# Nanobody binding to a Streptosporangiaceae cupin domain

The nanobody covers a face of β-strands and adjoining loops on a cupin domain-containing protein from Streptosporangiaceae. Aromatic and aliphatic side chains form one part of this surface, with histidines and acidic residues alongside. Every structure and binding outcome described here comes from prediction, and none has been measured.

Target sequence: EVVTFRHPGGGSARLLVGTDAPAILELWDWRLGPGEHHDGDAHPAGTREMLTVLEGQLTLSVYGRSHVVGPGEAVVFSADRPHRYANEHDEPLRFVMVVTEPPAPPDVLAENPHMTDE

Starting nanobody: QVQLVESGGGSVQAGGSLRLSCAASGTTLSRYLMGWFRQAPGKEREGVAALIYYYGLTYYADSVKGRFTVSLDNAKNTVYLQMNSLKPEDTALYYCAAVRSRDYRGFSEGDFAYWGQGTQVTVSA

The two are predicted to dock like this:
């Protein structure tokens, strides 16, 4: 069962599915109520995020600019820098987001091989 | 092998605070869901808090929400559980646990791959 995670600025997210190496891909389901936001720190170099809005209006701030993304619209951006998702409107916001990261350095699980992540 | 070592347990009177630490070796925590569990005598081990590092996302059980805070020191590869306003019912053996965020299936004991040995927290009335 998937746990709903919360952010200090409000809102919630669920990690729906992800992949293993070599390409890290994650699919997220985000929900922000009116006035809620999430400040994202810079992810590892080369990380990109692609999202599409299902309900409401998303204000995406990145590259020192803000962009409004509405239902049925999609954006892709470099997430290896500070960024912010915000709901600056009166309606609930829901968007689905894919995160892709460059291949990670190998995990060091050498001392317990049966616990390796392949 | 991933090893998790808890510390910071001890005895405190009700209303007090403790900070537990979970130091990881054998991997970085950046790609893991880190969780804190506790087990009181005669009870099942229960999840109390969790953190997904890169996203700043947290989970707290209702019984500890507002009193406990989970955080990460990336430079030290260490997760903390700050426990404030402690109550006698918080008395338990506390465990740090980890699972790759991509392998996350839920927040039950069986969903986590790596475990520490536990640190005792005792809260007297």

Residues are numbered sequentially along each chain, not by an antibody scheme. In the starting model, CDR2 lies across target Phe5, Trp28 and Trp30 and makes a backbone hydrogen bond with target Arg6. CDR1 contributes a salt bridge from Arg31 to target Glu101, and CDR3 reaches target Val3, Asp20 and Ile24.

In each round, a script mutates the working design, meaning the best so far, and the variant is compared with it.

## CDR2 and the aromatic patch

Round 1 makes G26I and Y55H. Binder Gly26, in CDR1, has no lasting contact with the target. Binder Tyr55, in CDR2, rests against target Trp28 and His43, hydrogen bonds to target Glu26 and makes a backbone hydrogen bond with target His38. With both mutations in place, predicted binding stays about level, and the working design is unchanged. His55 keeps the Trp28 and His38 interactions but loses those with Glu26 and His43. A smaller aromatic ring seems able to do most of the tyrosine's job, while Ile26 stays clear of the target.

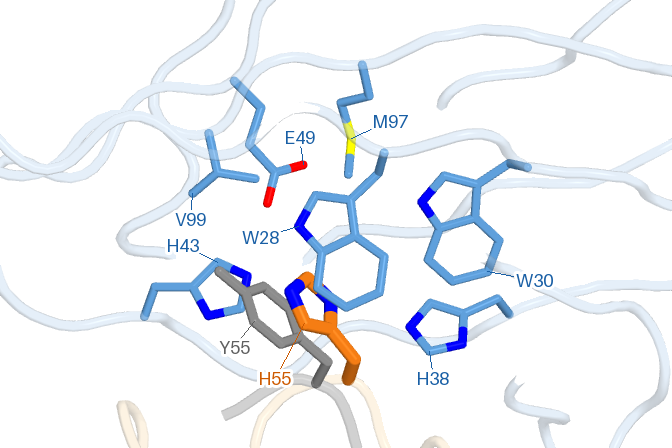
Y55H, with the old side chain in gray, the new one in orange and target residues, including Trp28, His38 and His43, in blue. Dashes in these pictures mark polar contacts in a single prediction; a bond that most other predictions lack is treated as absent in the text.

Round 2 combines L57I and Y59L in CDR2. Binder Leu57 nestles among target Phe5, Arg6, His7, Ala13, Trp28 and Trp30, and binder Tyr59 covers target Val3 and Phe5. The predicted outcome for engagement of the target is a loss. The variant cannot be placed reliably, so its contacts are unknown. Isoleucine branches closer to the backbone than leucine and may fit the patch poorly, but losing the broad ring at position 59 could matter as much.

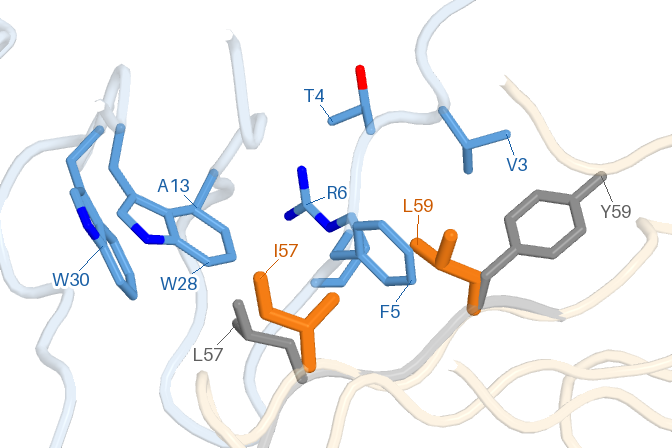
L57I and Y59L laid onto the earlier design's pose, near target Val3, Phe5, Trp28 and Trp30.

Round 3 pairs L57Q with Y114F. Binder Leu57 occupies the aromatic patch, whereas Tyr114 in CDR3 makes no consistent contact. The binder is now expected to bind the target less readily, and no dependable binding geometry emerges. The glutamine is the likelier cause, since it puts a polar amide where a hydrocarbon side chain meets the target's rings, though it is not tested alone.

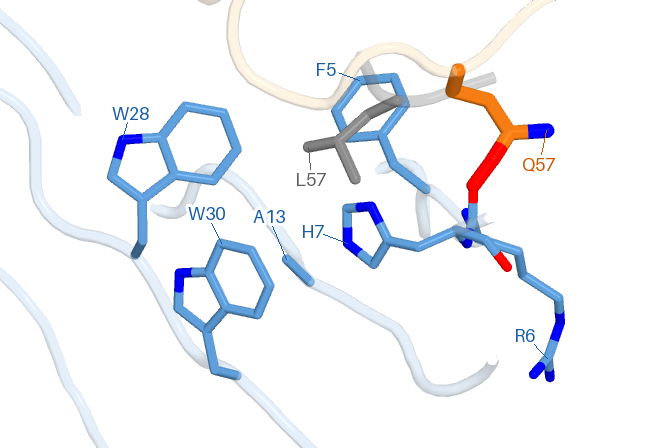
L57Q among target Phe5, Arg6, His7, Ala13, Trp28 and Trp30.

Round 4 introduces Y32W and Y54M. Tyr32 in CDR1 has no regular partner on the target, and Tyr54 in CDR2 leans on target Pro44. With these mutations, computed binding holds roughly steady, and neither is adopted. Trp32 also finds no partner, while Met54 lies against target His43. Elsewhere, binder Arg31 gains a salt bridge to target Glu26, and binder Arg102 loses contact with target Ile24. A flexible nonpolar side chain appears to be an adequate substitute beside this target loop, or the small gains and losses may cancel.

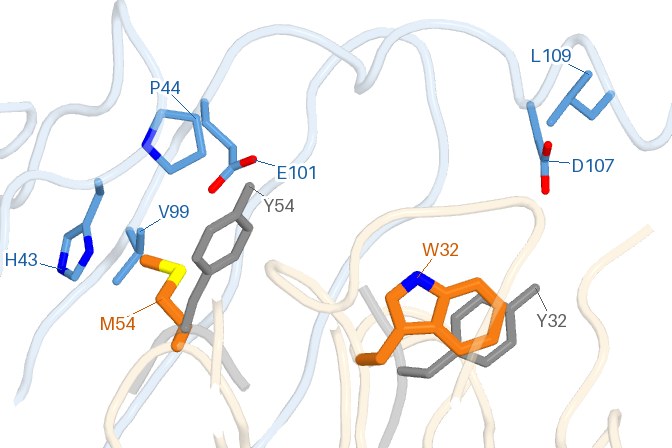
Y54M and Y32W, shown with target His43, Pro44, Val99 and Glu101.

Round 5 changes two CDR2 neighbors through L57N and T58V. Binder Leu57 sits among the target's rings, and the backbone of Thr58 hydrogen bonds to that of target Arg6. The modelled outcome is poorer engagement, with no clear placement of the binder. Asparagine is close to leucine in size but polar, so it may suit the patch badly. Valine can in principle keep a backbone bond, although its effect cannot be separated here.

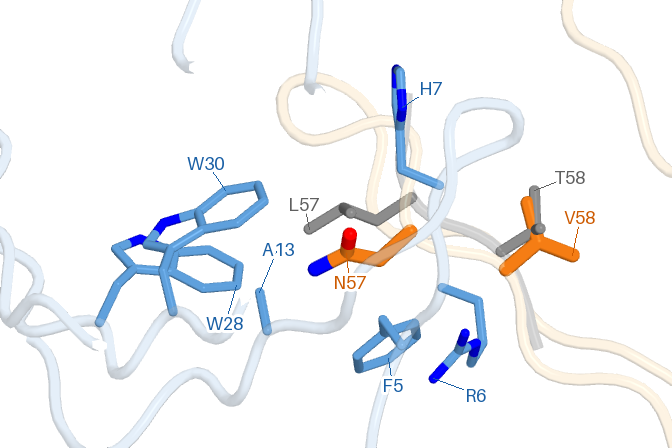
L57N and T58V overlaid on the earlier design's pose, with target Phe5, Arg6, His7 and Trp28.

## CDR1 and CDR3 around target Val3, Phe5 and Leu15

Round 6 makes G26R and F107I. Binder Gly26 lies outside the contact surface, and Phe107 in CDR3 only grazes target Val3. The binder is predicted to bind about as before, so the starting sequence remains the working design. The variant's position on the target is uncertain, however, which makes this weak evidence that the two sites tolerate change.

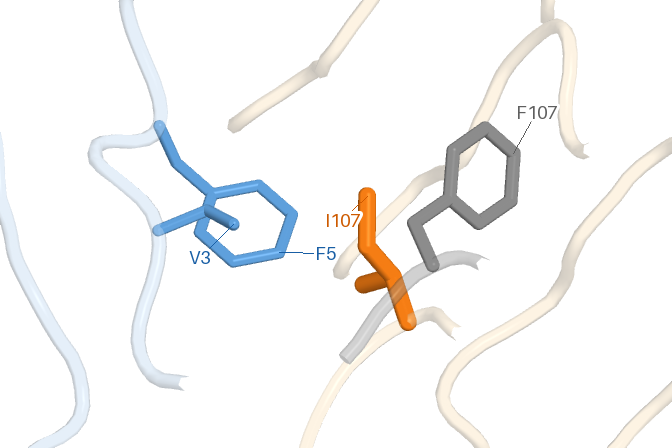
F107I beside target Val3 and Phe5.

Round 7 tests L33Y and S101A. Leu33 in CDR1 touches target Phe5, and Ser101 in CDR3 brushes target Leu15 and Glu26. With the pair in place, predicted binding falls, and the complex is too uncertain to show new contacts. Tyrosine may be too bulky beside Phe5, or removing the serine hydroxyl may deprive target Glu26 of a potential partner.

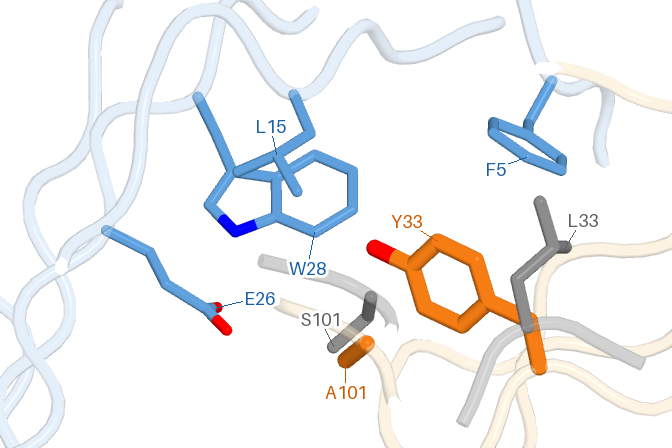
L33Y and S101A with target Phe5, Leu15, Glu26 and Trp28.

## The acidic side and the target's N-terminal strand

Round 8 brings R31W and R100D. Binder Arg31 forms the salt bridge to target Glu101, and Arg100 in CDR3 makes marginal contact with target Asp20. The computed result for engagement is a loss, and the binder has no well-defined position. Together the mutations remove two positive charges and add a negative one near acidic target residues, so an electrostatic mismatch is plausible.

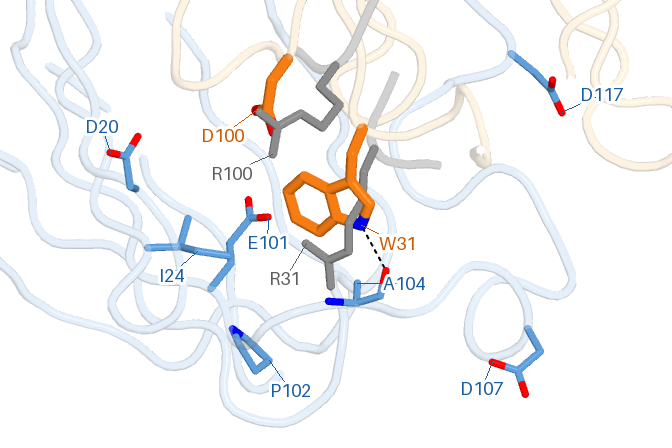
R31W and R100D, shown with target Asp20, Ile24 and Glu101.

Round 9 combines T58L and R102H. Binder Thr58 pairs with target Arg6 through the backbone, and Arg102 in CDR3 lies against target Asp20 and Ile24. The binder is now predicted to bind far more readily, and both mutations enter the working design.

Leu58 preserves the backbone bond and adds a nonpolar contact with target Pro8. His102 fits against target Gly18, Thr19, Asp20, Ile24 and Glu26, making a backbone hydrogen bond with the last. Binder Tyr55 also gains contact with target His38 and a hydrogen bond to target Glu49. A compact ring may suit position 102 better than a long charged chain, even among acidic residues, while leucine extends the hydrophobic surface of CDR2. Either mutation, or both, could account for the gain.

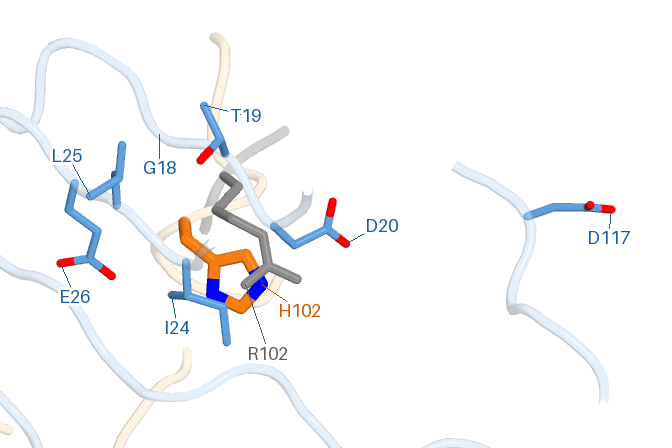
R102H among target Gly18, Thr19, Asp20, Ile24 and Glu26.

Round 10 makes R31P and A50V. In the updated working design, binder Arg31 forms salt bridges with target Glu26 and Glu101, and Ala50 in CDR2 touches target Phe5. With these mutations in place, predicted binding falls sharply. Pro31 merely skims target Pro44, while Val50 still meets Phe5. Binder Leu33, His102 and Tyr104 lose their respective contacts with target Phe5, Thr19 and Val2, although binder Arg100 picks up a salt bridge to target Glu101. Proline removes the charge and may distort CDR1, and the larger valine may crowd Leu33 away from Phe5.

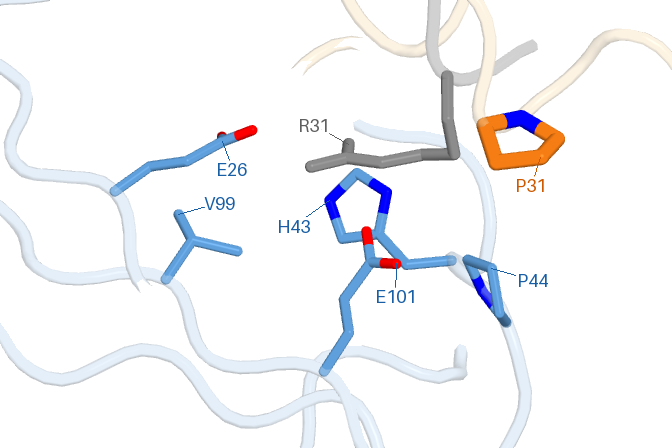
R31P with target Glu26, His43, Pro44 and Glu101.

Round 11 alters CDR3 with Y104E and R105Y. Binder Tyr104 rests on target Val2 and Leu15 and hydrogen bonds to the backbone of target Val3. Binder Arg105 hydrogen bonds to the backbone of target Gly18. The predicted outcome is a large loss of engagement, leaving no trustworthy model of the contacts. Glutamate probably suits the nonpolar site poorly, and the pair also makes the loop more negative beside an acidic surface.

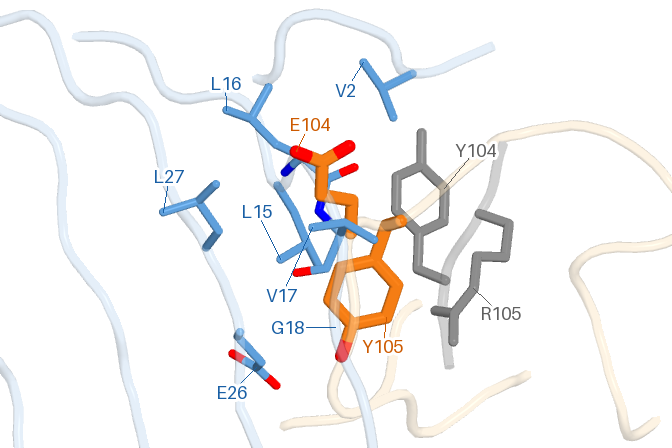
Y104E and R105Y laid onto the earlier design's pose, near target Val2, Leu15, Gly18 and Glu26.

Round 12 changes CDR1 through R31K and M34V. Binder Arg31 bridges target Glu26 and Glu101, while Met34 has no persistent target contact. The binder is now expected to bind more readily, and both mutations are carried forward. Lys31 keeps only the bridge to Glu101. Binder His102 trades its close fit against target Thr19 and Asp20 for a hydrogen bond to the Thr19 backbone. One salt bridge thus appears sufficient at position 31, but the contacts do not clearly explain the gain, and Val34 may act indirectly on the loops.

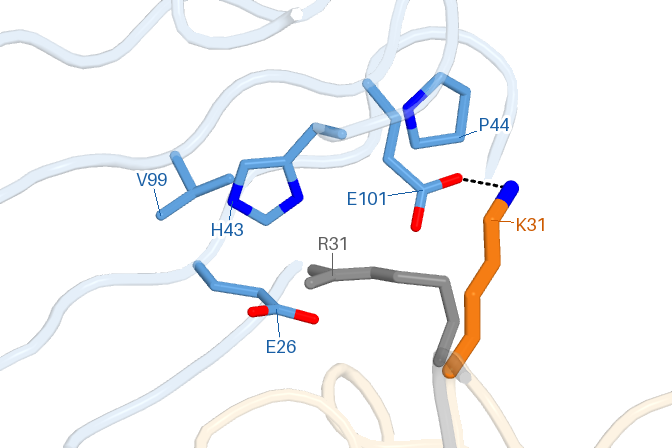
R31K with target Glu26, Pro44, Val99 and Glu101.

## The central strands and the histidine-bearing loop

Round 13 pairs I52L with R105T. Ile52 in CDR2 contacts target Phe5 and Trp28, and binder Arg105 bonds to the backbone of target Gly18. With both in place, computed binding drops steeply, and the variant cannot be positioned with confidence. The aromatic patch may depend on isoleucine's exact shape. Alternatively, threonine may cost CDR3 a useful charge or change its conformation.

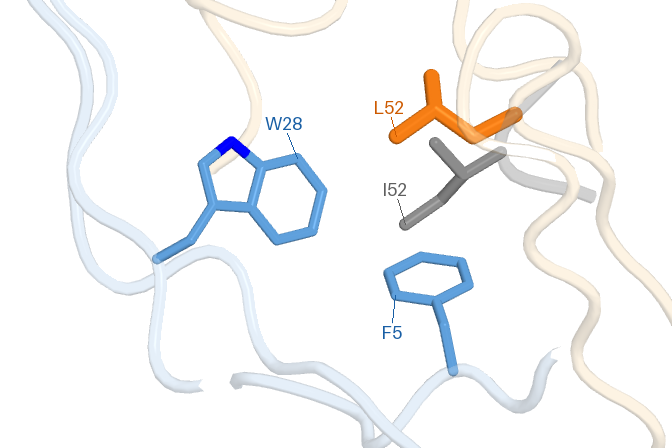
I52L beside target Phe5 and Trp28.

Round 14 introduces Y54W and L57S. Binder Tyr54 now lies against target Asp41 and His43, hydrogen bonding to the Asp41 backbone and to His43. Binder Leu57 touches target Phe5, Arg6, His7, Trp28 and Trp30. The modelled outcome for engagement is a severe loss, with no reliable arrangement of the complex. Serine is probably too small and polar for the patch, in keeping with the other replacements of Leu57. Tryptophan may add to the cost by disrupting the tyrosine's hydrogen bonds.

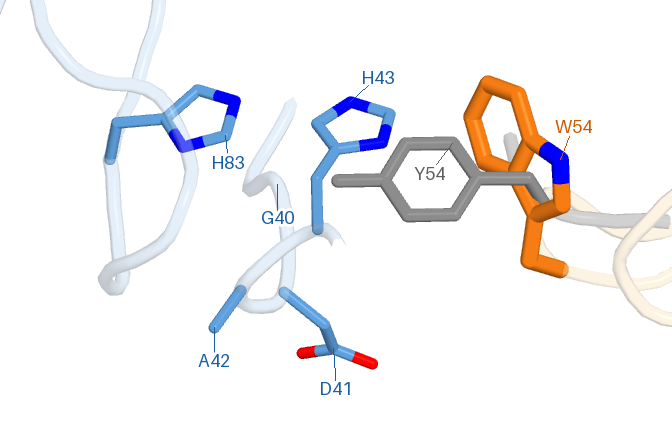
Y54W overlaid on the earlier design's pose, with target Gly40, Asp41, Ala42, His43 and His83.

Round 15 makes L33I and S101T. Binder Leu33 sits against target Phe5, and binder Ser101 now hydrogen bonds to target Glu26. The binder is predicted to bind more readily, and both mutations are kept. Thr101 retains the hydrogen bond and adds contact with target Leu15. Ile33 touches target Phe5 and Leu15 only lightly, and binder Arg105 loses its bond to target Gly18. Threonine offers a hydroxyl to the carboxylate and a methyl group to the leucine, a plausible source of the gain, though it is not isolated from L33I.

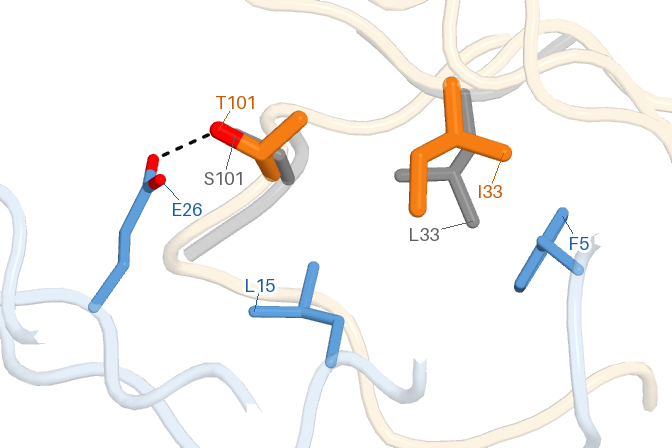
S101T and L33I with target Phe5, Leu15 and Glu26.

## The whole interface

The best design comes from round 15 and carries R31K, L33I, M34V, T58L, S101T and R102H. It is predicted to bind far better than the starting nanobody, and its interface is modelled with confidence.

Final nanobody: QVQLVESGGGSVQAGGSLRLSCAASGTTLSKYIVGWFRQAPGKEREGVAALIYYYGLLYYADSVKGRFTVSLDNAKNTVYLQMNSLKPEDTALYYCAAVRTHDYRGFSEGDFAYWGQGTQVTVSA

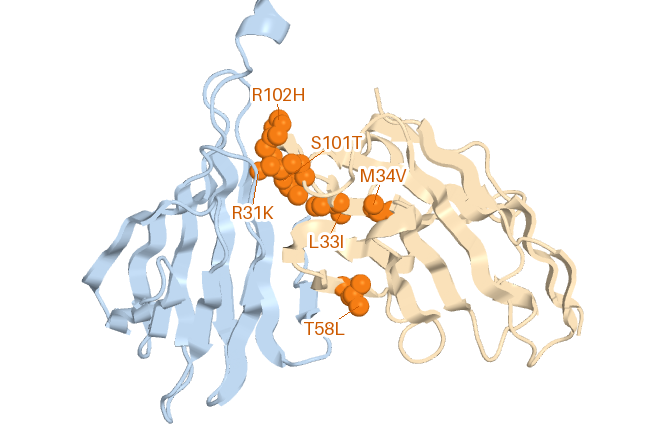
The final complex, with the target in pale blue, the binder in pale orange and side chains that differ from the start as orange spheres.

Because every round changes two residues, preferences at single positions are inferences. On the aromatic patch around target Phe5, Trp28 and Trp30, the predictions favor closely fitted aliphatic side chains at binder Ala50, Ile52 and especially Leu57, where every variant tried fares worse. Binder Leu58 adds cover for target Pro8 while keeping the backbone pairing with Arg6. Aromatic residues surround this center: binder Tyr54 and Tyr55 face target His43 and His38, and binder Tyr59, Tyr104 and Phe107 cover the nonpolar surface near the target's N-terminus. Positions 54 and 55 show some tolerance, at least in the starting design.

On the acidic side, the predictions favor positive residues at binder positions 31 and 100, facing target Glu101. Around target Glu26, they favor a small hydroxyl-bearing side chain at binder position 101 and a compact histidine at 102. They argue against polar or differently branched replacements for Leu57, loss of the charge at position 31 and new acidic residues in CDR3. More tentatively, they also disfavor extra bulk at positions 33 and 50 and replacement of Ile52 or Arg105.